User: The target is a VOC domain-containing protein from Actinomycetes: MDTTTTGTTGTTGTTTQPPRPRTVTWWELPVDDLDRAQAFYGPVLGWTFSPFGDEAGDYLGVSSGGELVGAVFRAPDAPREVGVRVYVLVDDLEAVLAATVEHGGTVKVPRSEVGGDMGWWAEVLDPDGRWLGLCTDDAPSAA

The starting design is an 80-residue minibinder: SMSKKMVKDLLKALKFVMILVNRNAEKFDPEIMRKLKSIVRRVKEVRDNPDLSDDEKVEELKKLDREFGKTLKEIMAALN

Predicted complex (target, then binder):
């Protein structure tokens, strides 16, 4: 029984329901060859792959446990050490961007609209220059 | 339901492909983003249409998925 999920009236516990967790919502993994990637990641991790539309393309959706979680895409010219692009969903983008700078990171792209009423995105670099995508569904406060 | 899952998955993929286009805006004809926005709008219209059964929504969403796939091929060709 998980006591961290219990909310009770009048409880004197030090923990209440936290704000929304900041988890990876999407990732994009560069590969050299989509058939080879499917042949490896399918049996190794149990991932399933779906094109969009009726034909295979250079960008395949990846599902795990029935949940669409990211994509593999063909990028044979990418350096081998370039890893997966990840996007973290946050509930207070400006606070995250301010904390990025305070802790030695860089804001590459500040809050920007995705378009289509699909929320907002941003990009940061960590102190070593590693890329991290951010997104939020929460509109900017006070305008 | 099947249409609700299709809507969720399509909108999620569209969102992140639109971010990919935004990140590389200099490589794309502006018409690409207009196509993606149009697909987003029409997926939401299908989702919210009270006159369509779940099966009818699925059929409309398959058509929009095909449009997305064609646009995505254009996007990936421009990135390579």
């Amino acid at each position: 029984m998980d006591t961290t999920t219990t909310g009770t009236t009048g409880t004197t516990g030090t923990t209440t329901q936290p704000p929304r967790p900041r988890t990876v919502t999407w990732w994009e993994l560069p590969v050299d060859d989509l058939d080879r990637a499917q042949a490896f990641y399918g049996p190794v991790l149990g991932w399933t792959f779906s094109p969009f539309g009726d034909e295979a393309g250079d960008y395949l959706g990846v599902s795990s446990g029935g949940e669409l979680v990211g994509a593999v895409f063909r990028a044979p010219d990418a350096p081998r050490e370039v890893g997966v692009r990840v996007y973290v969903l946050v509930d207070d983008l400006e606070a995250v961007l301010a904390a990025t700078v305070e802790h030695g990171g860089t804001v590459k792209v500040p809050r920007s609209e995705v378009g289509g009423d699909m929320g907002w995105w941003a990009e940061v670099l960590d102190p070593d220059g590693r890329w991290l995508g951010l997104c939020t569904d929460d509109a900017p406060s006070a305008a | 339901s099947m249409s609700k899952k299709m809507v969720k998955d399509l909108l999620k993929a569209l969102k992140f492909v639109m971010i990919l286009v935004n990140r590389n805006a200099e490589k794309f004809d502006p018409e690409i983003m207009r196509k993606l926005k149009s697909i987003v709008r029409r997926v939401k219209e299908v989702r919210d249409n009270p006159d369509l059964s779940d099966d009818e929504k699925v059929e409309e969403l398959k058509k929009l998925d095909r449009e997305f796939g064609k646009t995505l091929k254009e996007i990936m060709a421009a990135l390579n």

Where do they meet?

Reply: The binder's helices lie against target strands bearing Trp26, Tyr59, Phe73, Tyr87 and Trp121, and against loops around target Phe52 and Val114 to Met118. All structures and binding outcomes here come from computation, not experiment. Each variant mutates the running best, initially the starting binder, and is compared with it.

User: What does isoleucine 19 to methionine do? Ile19, in the first helix, rests against target Tyr87, Val114 and Trp121.

Reply: It gives a predicted loss. Methionine reaches the same partners, so the contacts offer little explanation. A branched, less flexible side chain may fill this spot better.

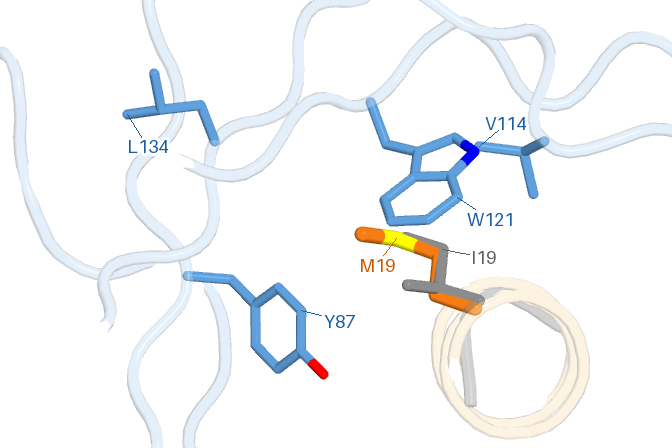
Isoleucine 19 to methionine beside target Tyr87, Val114 and Trp121, with the old side chain gray, the new one orange and target residues blue. In every panel, a dashed line is a polar contact in that particular model; only those that persist from model to model count as bonds in the text.

User: And methionine 76 to phenylalanine? In the third helix, Met76 touches target Asp58, Tyr59 and Phe73.

Reply: The prediction is essentially unchanged. The ring meets the same residues, so there seems to be room for it but no reward. The starting design remains the running best.

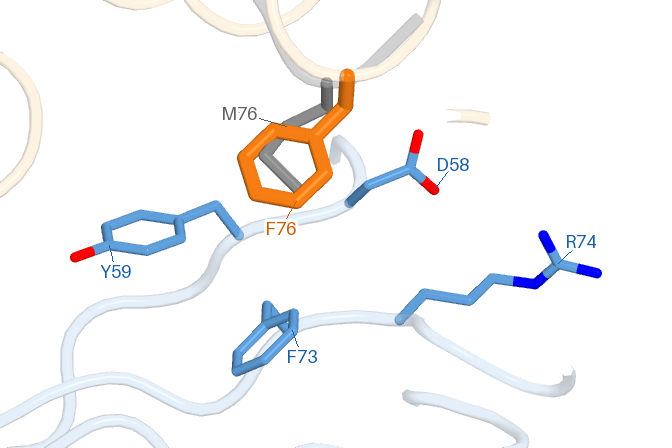
Methionine 76 to phenylalanine near target Asp58, Tyr59 and Phe73.

User: What about leucine 11 to lysine with methionine 18 to glycine? Both are in the first helix, Leu11 against target Met118 and Met18 against target Val114 and Gly115.

Reply: Predicted binding holds about level, and the pair is not kept. Lys11 finds no lasting partner and Gly18 only grazes target Val114. Meanwhile, binder Lys37 and Val40 settle against target Gly116, and binder Lys44 forms a salt bridge with target Asp117, perhaps compensating.

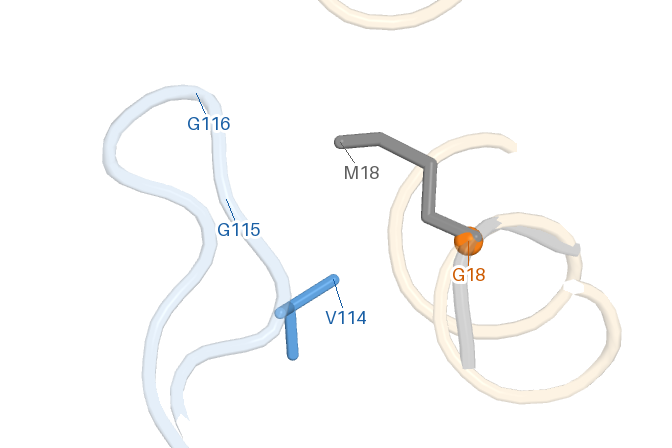
Methionine 18 to glycine beside target Val114, Gly115 and Gly116.

User: Take phenylalanine 16 to alanine with valine 17 to lysine. Phe16 nestles among target Thr25, Trp26, Tyr87 and Cys135, while Val17 touches target Tyr59.

Reply: The result is a large predicted loss. Ala16 retains only target Trp26. Lys17 lies against target Phe52 and Tyr59 and hydrogen bonds to the Phe52 backbone. Removing the ring probably leaves a hollow, though a charge beside aromatic residues could also cost something.

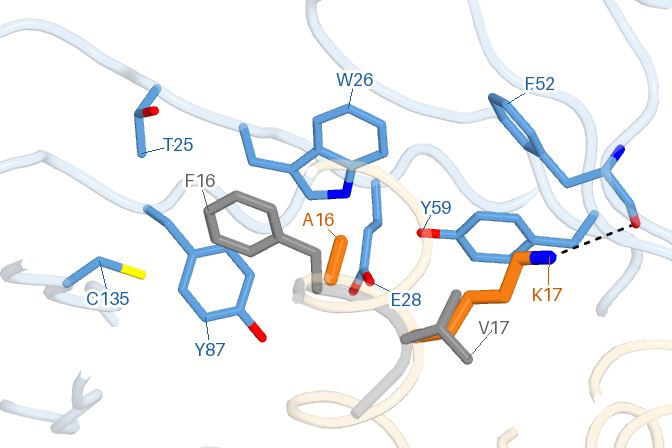
Phenylalanine 16 to alanine and valine 17 to lysine, with target Thr25, Trp26, Phe52, Tyr59, Tyr87 and Cys135.

User: How does phenylalanine 16 to tryptophan fare in that same pocket?

Reply: It brings a predicted loss. Tryptophan keeps the ring's partners, but binder Lys12 loses its hydrogen bond to the target Thr25 backbone, and binder Lys15 leaves target Cys135. The bulkier ring may push its neighbors out of place.

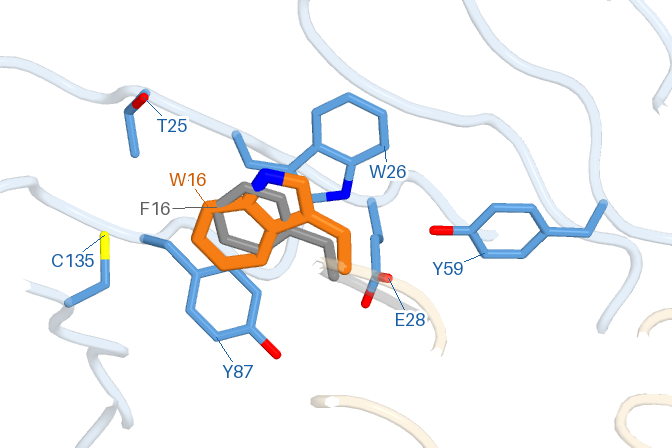
Phenylalanine 16 to tryptophan among target Thr25, Trp26, Tyr87 and Cys135.

User: What of isoleucine 19 to proline with asparagine 80 to histidine? Ile19 has its Tyr87, Val114 and Trp121 contacts on the target, while the terminal Asn80 just brushes target Asp58 and Arg74.

Reply: Together they produce a predicted loss. His80 hydrogen bonds to target Asp58, but Pro19 no longer reaches target Tyr87, and binder Asn22 loses its bond to the target Val114 backbone. Proline lacks the amide hydrogen a helix needs, making it the likelier cause, though the pair leaves that open.

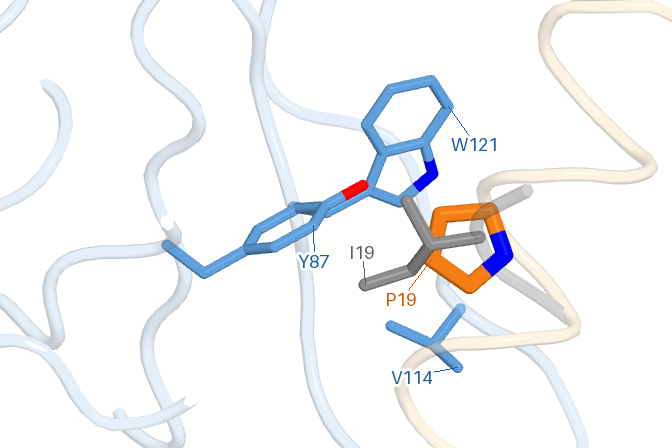
Isoleucine 19 to proline near target Tyr87, Val114 and Trp121.

User: And lysine 37 to tyrosine with arginine 66 to glutamine? Lys37, in the second helix, skims target Gly115 and Gly116. Arg66, in the third, leans on target Asp54.

Reply: This variant shows a predicted loss. Tyr37 rests on target Gly115, and Gln66 touches target Gly53 and hydrogen bonds to Asp54, so added contacts do not guarantee improvement. Removing positive charges near acidic target loops may matter, but neither mutation can be singled out.

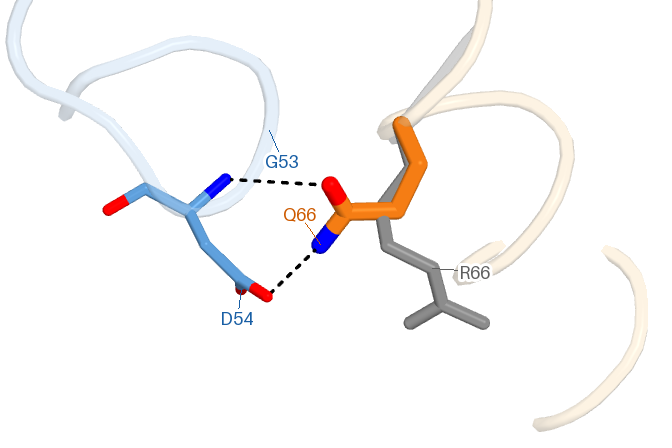
Arginine 66 to glutamine beside target Gly53 and Asp54.

User: What happens with lysine 15 to arginine and asparagine 22 to glutamine? Lys15 touches target Met118 and Cys135 and pairs with Asp137. Asn22 bonds to the target Val114 backbone and touches Trp121.

Reply: They give a predicted gain, and this variant becomes the running best. Arg15 keeps the salt bridge, touches target Val114 and hydrogen bonds to the target backbone at Met118 and Thr136. Gln22 keeps the old contacts and adds a hydrogen bond to target Trp121. Longer reach and arginine's extra donors plausibly help, though the credit cannot be divided.

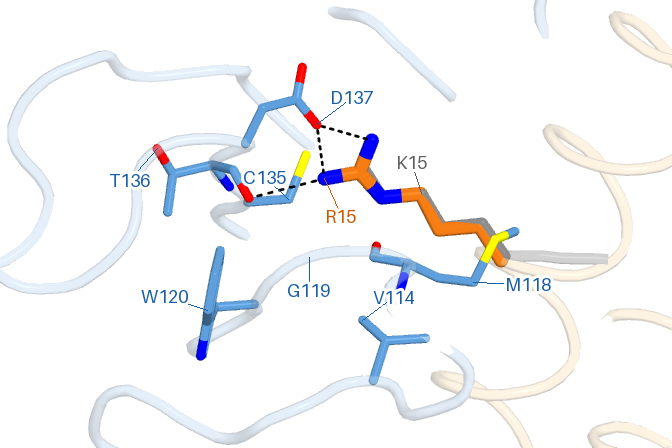
Lysine 15 to arginine among target Val114, Met118, Cys135, Thr136 and Asp137.

User: How about glycine 69 to leucine? Gly69, in the third helix, makes only glancing contact with target Phe52 and Gly53.

Reply: There is no appreciable predicted change, so glycine stays. Leucine lies against target Phe52, Gly53 and Glu55, but the backbone-to-backbone hydrogen bond between binder Asp65 and target Gly53 disappears. The effects may cancel.

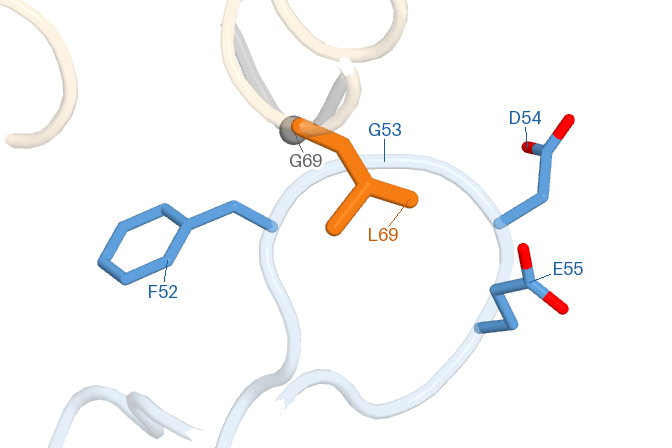
Glycine 69 to leucine beside target Phe52, Gly53 and Glu55.

User: What about arginine 66 to lysine, where the arginine lies against target Asp54?

Reply: The prediction hardly moves, and arginine is retained. Lysine also touches target Asp54, suggesting that either long, positive side chain suits this acidic loop.

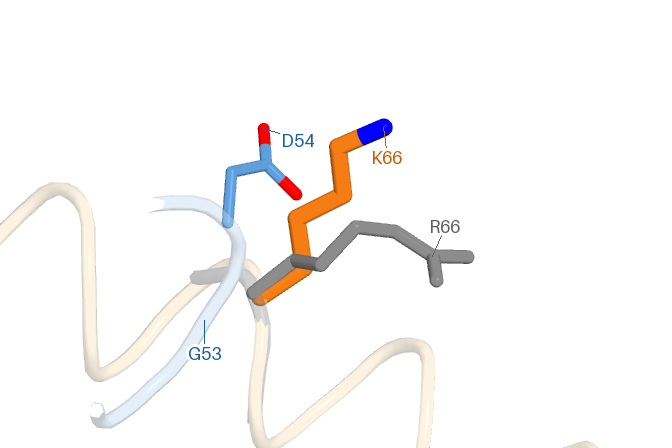
Arginine 66 to lysine near target Gly53 and Asp54.

User: And phenylalanine 16 to tyrosine, where the ring sits among target Thr25, Trp26, Tyr87 and Cys135?

Reply: A predicted loss follows. Tyrosine keeps those contacts and even hydrogen bonds to target Thr25. That bond may not repay the cost of crowding the pocket and stripping water from a hydroxyl.

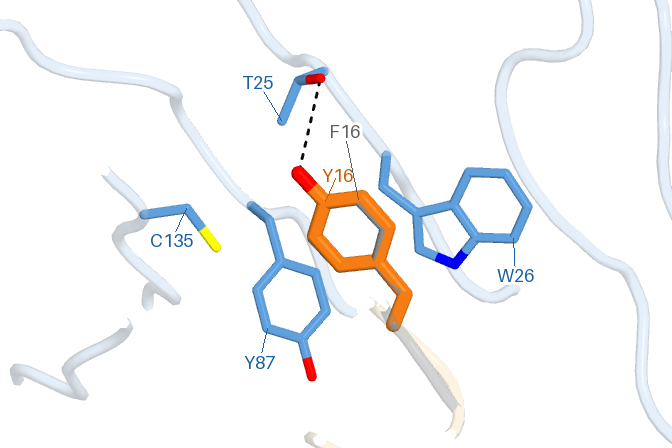
Phenylalanine 16 to tyrosine among target Thr25, Trp26, Tyr87 and Cys135.

User: Consider isoleucine 19 to tryptophan with arginine 66 to tyrosine. Ile19 lies on target Tyr87, Val114 and Trp121, and Arg66 on target Asp54.

Reply: Here the predicted loss is large. Both rings keep the old partners, but contacts shift along the first helix: binder Leu11 leaves target Met118, Arg15 leaves target Val114, and Met18 leaves target Gly115. Tryptophan may be too bulky, although the lost charge at binder position 66 could contribute.

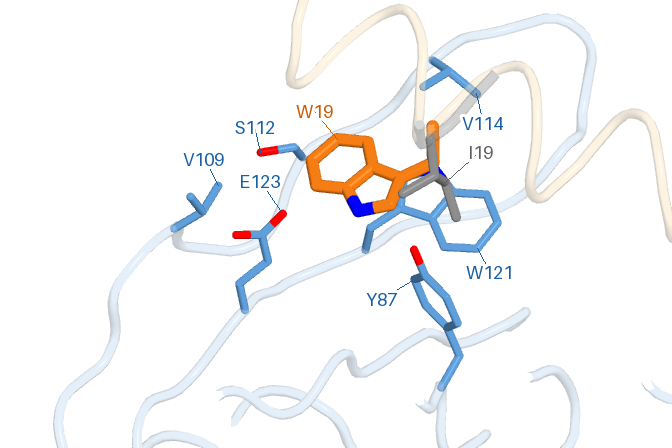
Isoleucine 19 to tryptophan near target Tyr87, Val114 and Trp121.

User: What about phenylalanine 16 to glutamate with glutamine 22 to asparagine? Phe16 fills the pocket by target Trp26 and Tyr87, and Gln22 bonds to target Trp121 and the Val114 backbone.

Reply: That combination takes a large predicted loss. Glu16 touches only target Trp26, and Asn22 lacks the hydrogen bond to target Trp121. Putting a charge in a largely nonpolar pocket is probably the main cost, since the starting design already had Asn22.

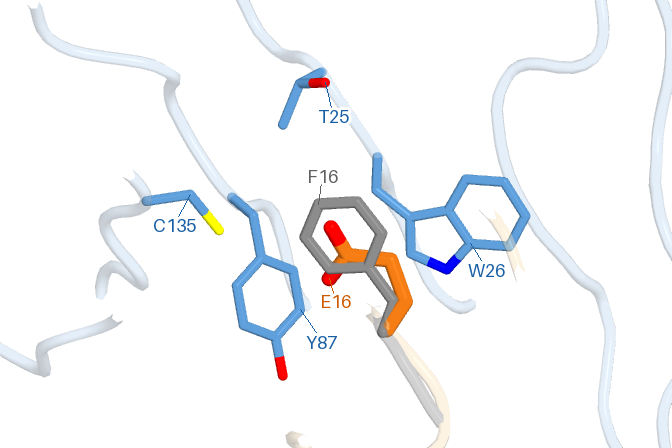
Phenylalanine 16 to glutamate among target Thr25, Trp26, Tyr87 and Cys135.

User: How does methionine 76 to leucine do? The methionine still contacts target Asp58, Tyr59 and Phe73.

Reply: It yields a predicted gain and joins Arg15 and Gln22 in the running best. Leucine has the same partners, while binder Asn80 gains a hydrogen bond to the target Arg74 backbone and binder Arg66 reaches target Gly53. A compact, branched side chain may seat the third helix better than methionine or phenylalanine does.

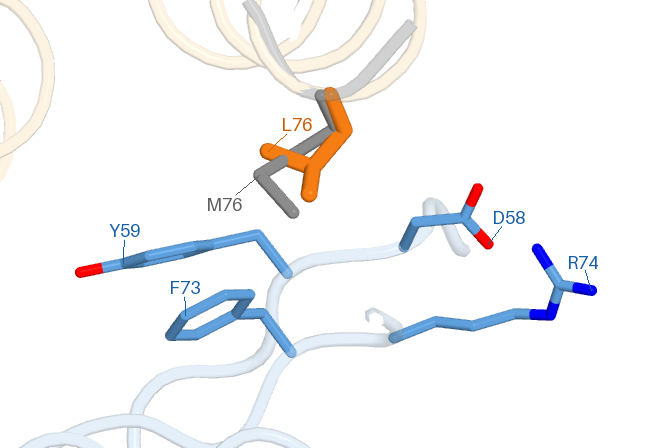
Methionine 76 to leucine near target Asp58, Tyr59, Phe73 and Arg74.

User: And lysine 44 to arginine? From the second helix, Lys44 hydrogen bonds to the target backbone at Gly116 and Asp117.

Reply: Predicted binding stays much the same, so lysine remains. Arginine keeps those bonds and lies against target Asp117, while binder Arg15 slips off target Val114 and binder Val40 off target Gly116. Either positive donor appears adequate.

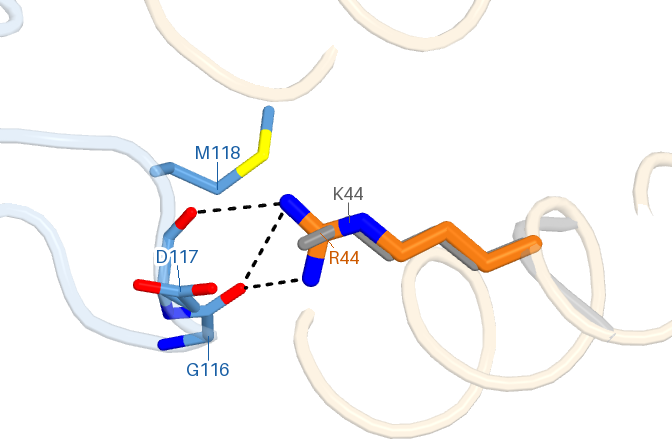
Lysine 44 to arginine beside target Gly116, Asp117 and Met118.

User: What does arginine 23 to glutamine do? In the first helix, Arg23 forms salt bridges with target Glu28 and Glu123, bonds to Tyr87, and touches Trp121, Trp131 and the like-charged Arg85.

Reply: It makes little predicted difference and is not adopted. Glutamine hydrogen bonds to target Tyr87 and Glu123 and still touches Trp121. Relief from repulsion by target Arg85 may offset the missing salt bridges.

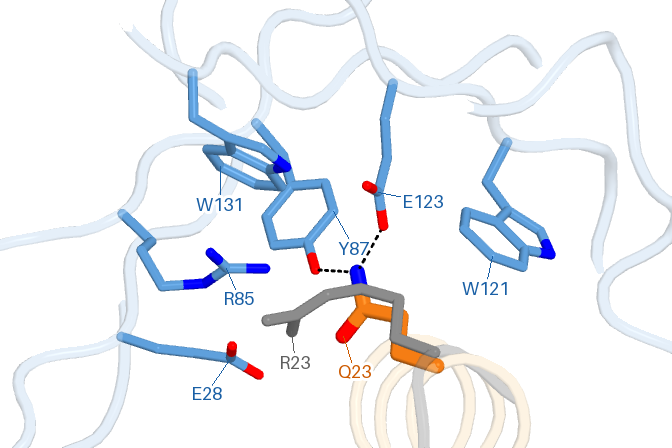
Arginine 23 to glutamine among target Glu28, Arg85, Tyr87, Trp121 and Glu123.

User: And lysine 12 to arginine? Lys12 lies on target Trp26 and bonds to the target backbone at Thr25 and Leu68.

Reply: The predicted outcome is about even, leaving the running best as it is. Arginine reproduces those contacts, though binder Phe16 loses touch with target Thr25. Its extra donors seem to find no additional use.

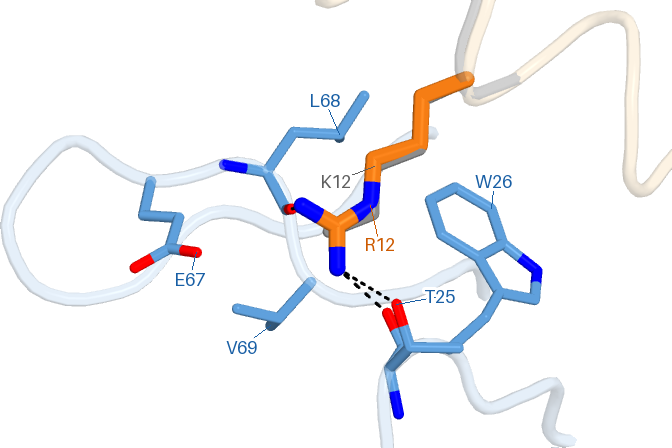
Lysine 12 to arginine near target Thr25, Trp26 and Leu68.

User: Which design is best overall?

Reply: The one carrying lysine 15 to arginine, asparagine 22 to glutamine and methionine 76 to leucine. It shows a large predicted gain over the start, with a confidently modelled interface.

Its sequence is: SMSKKMVKDLLKALRFVMILVQRNAEKFDPEIMRKLKSIVRRVKEVRDNPDLSDDEKVEELKKLDREFGKTLKEILAALN

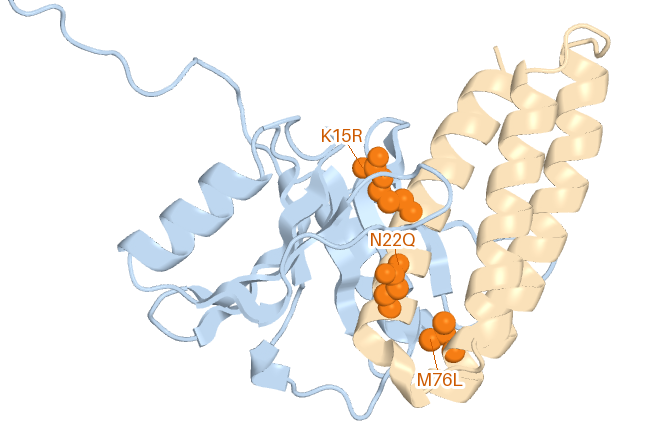
The final complex, with the target pale blue, the binder pale orange and side chains that differ from the start as orange spheres.

User: What does this target want from a binder?

Reply: The predictions favor closely fitted nonpolar side chains on the first helix: Phe16 against target Trp26 and Tyr87, and Ile19 against target Tyr87, Val114 and Trp121. On the third helix, they favor Leu76 against target Tyr59 and Phe73.

Around that core, they favor long hydrogen-bond donors, with binder Arg15 and Gln22 together reaching target Asp137, Trp121 and nearby backbone. Lysine and arginine serve about equally at binder positions 12, 44 and 66, and position 23 accepts glutamine.

They argue against larger or hydroxyl-bearing rings at binder position 16 and methionine at 19. Alanine or glutamate at 16, proline or tryptophan at 19, and uncharged residues at 66 also look unfavorable, though that evidence comes only from paired mutations.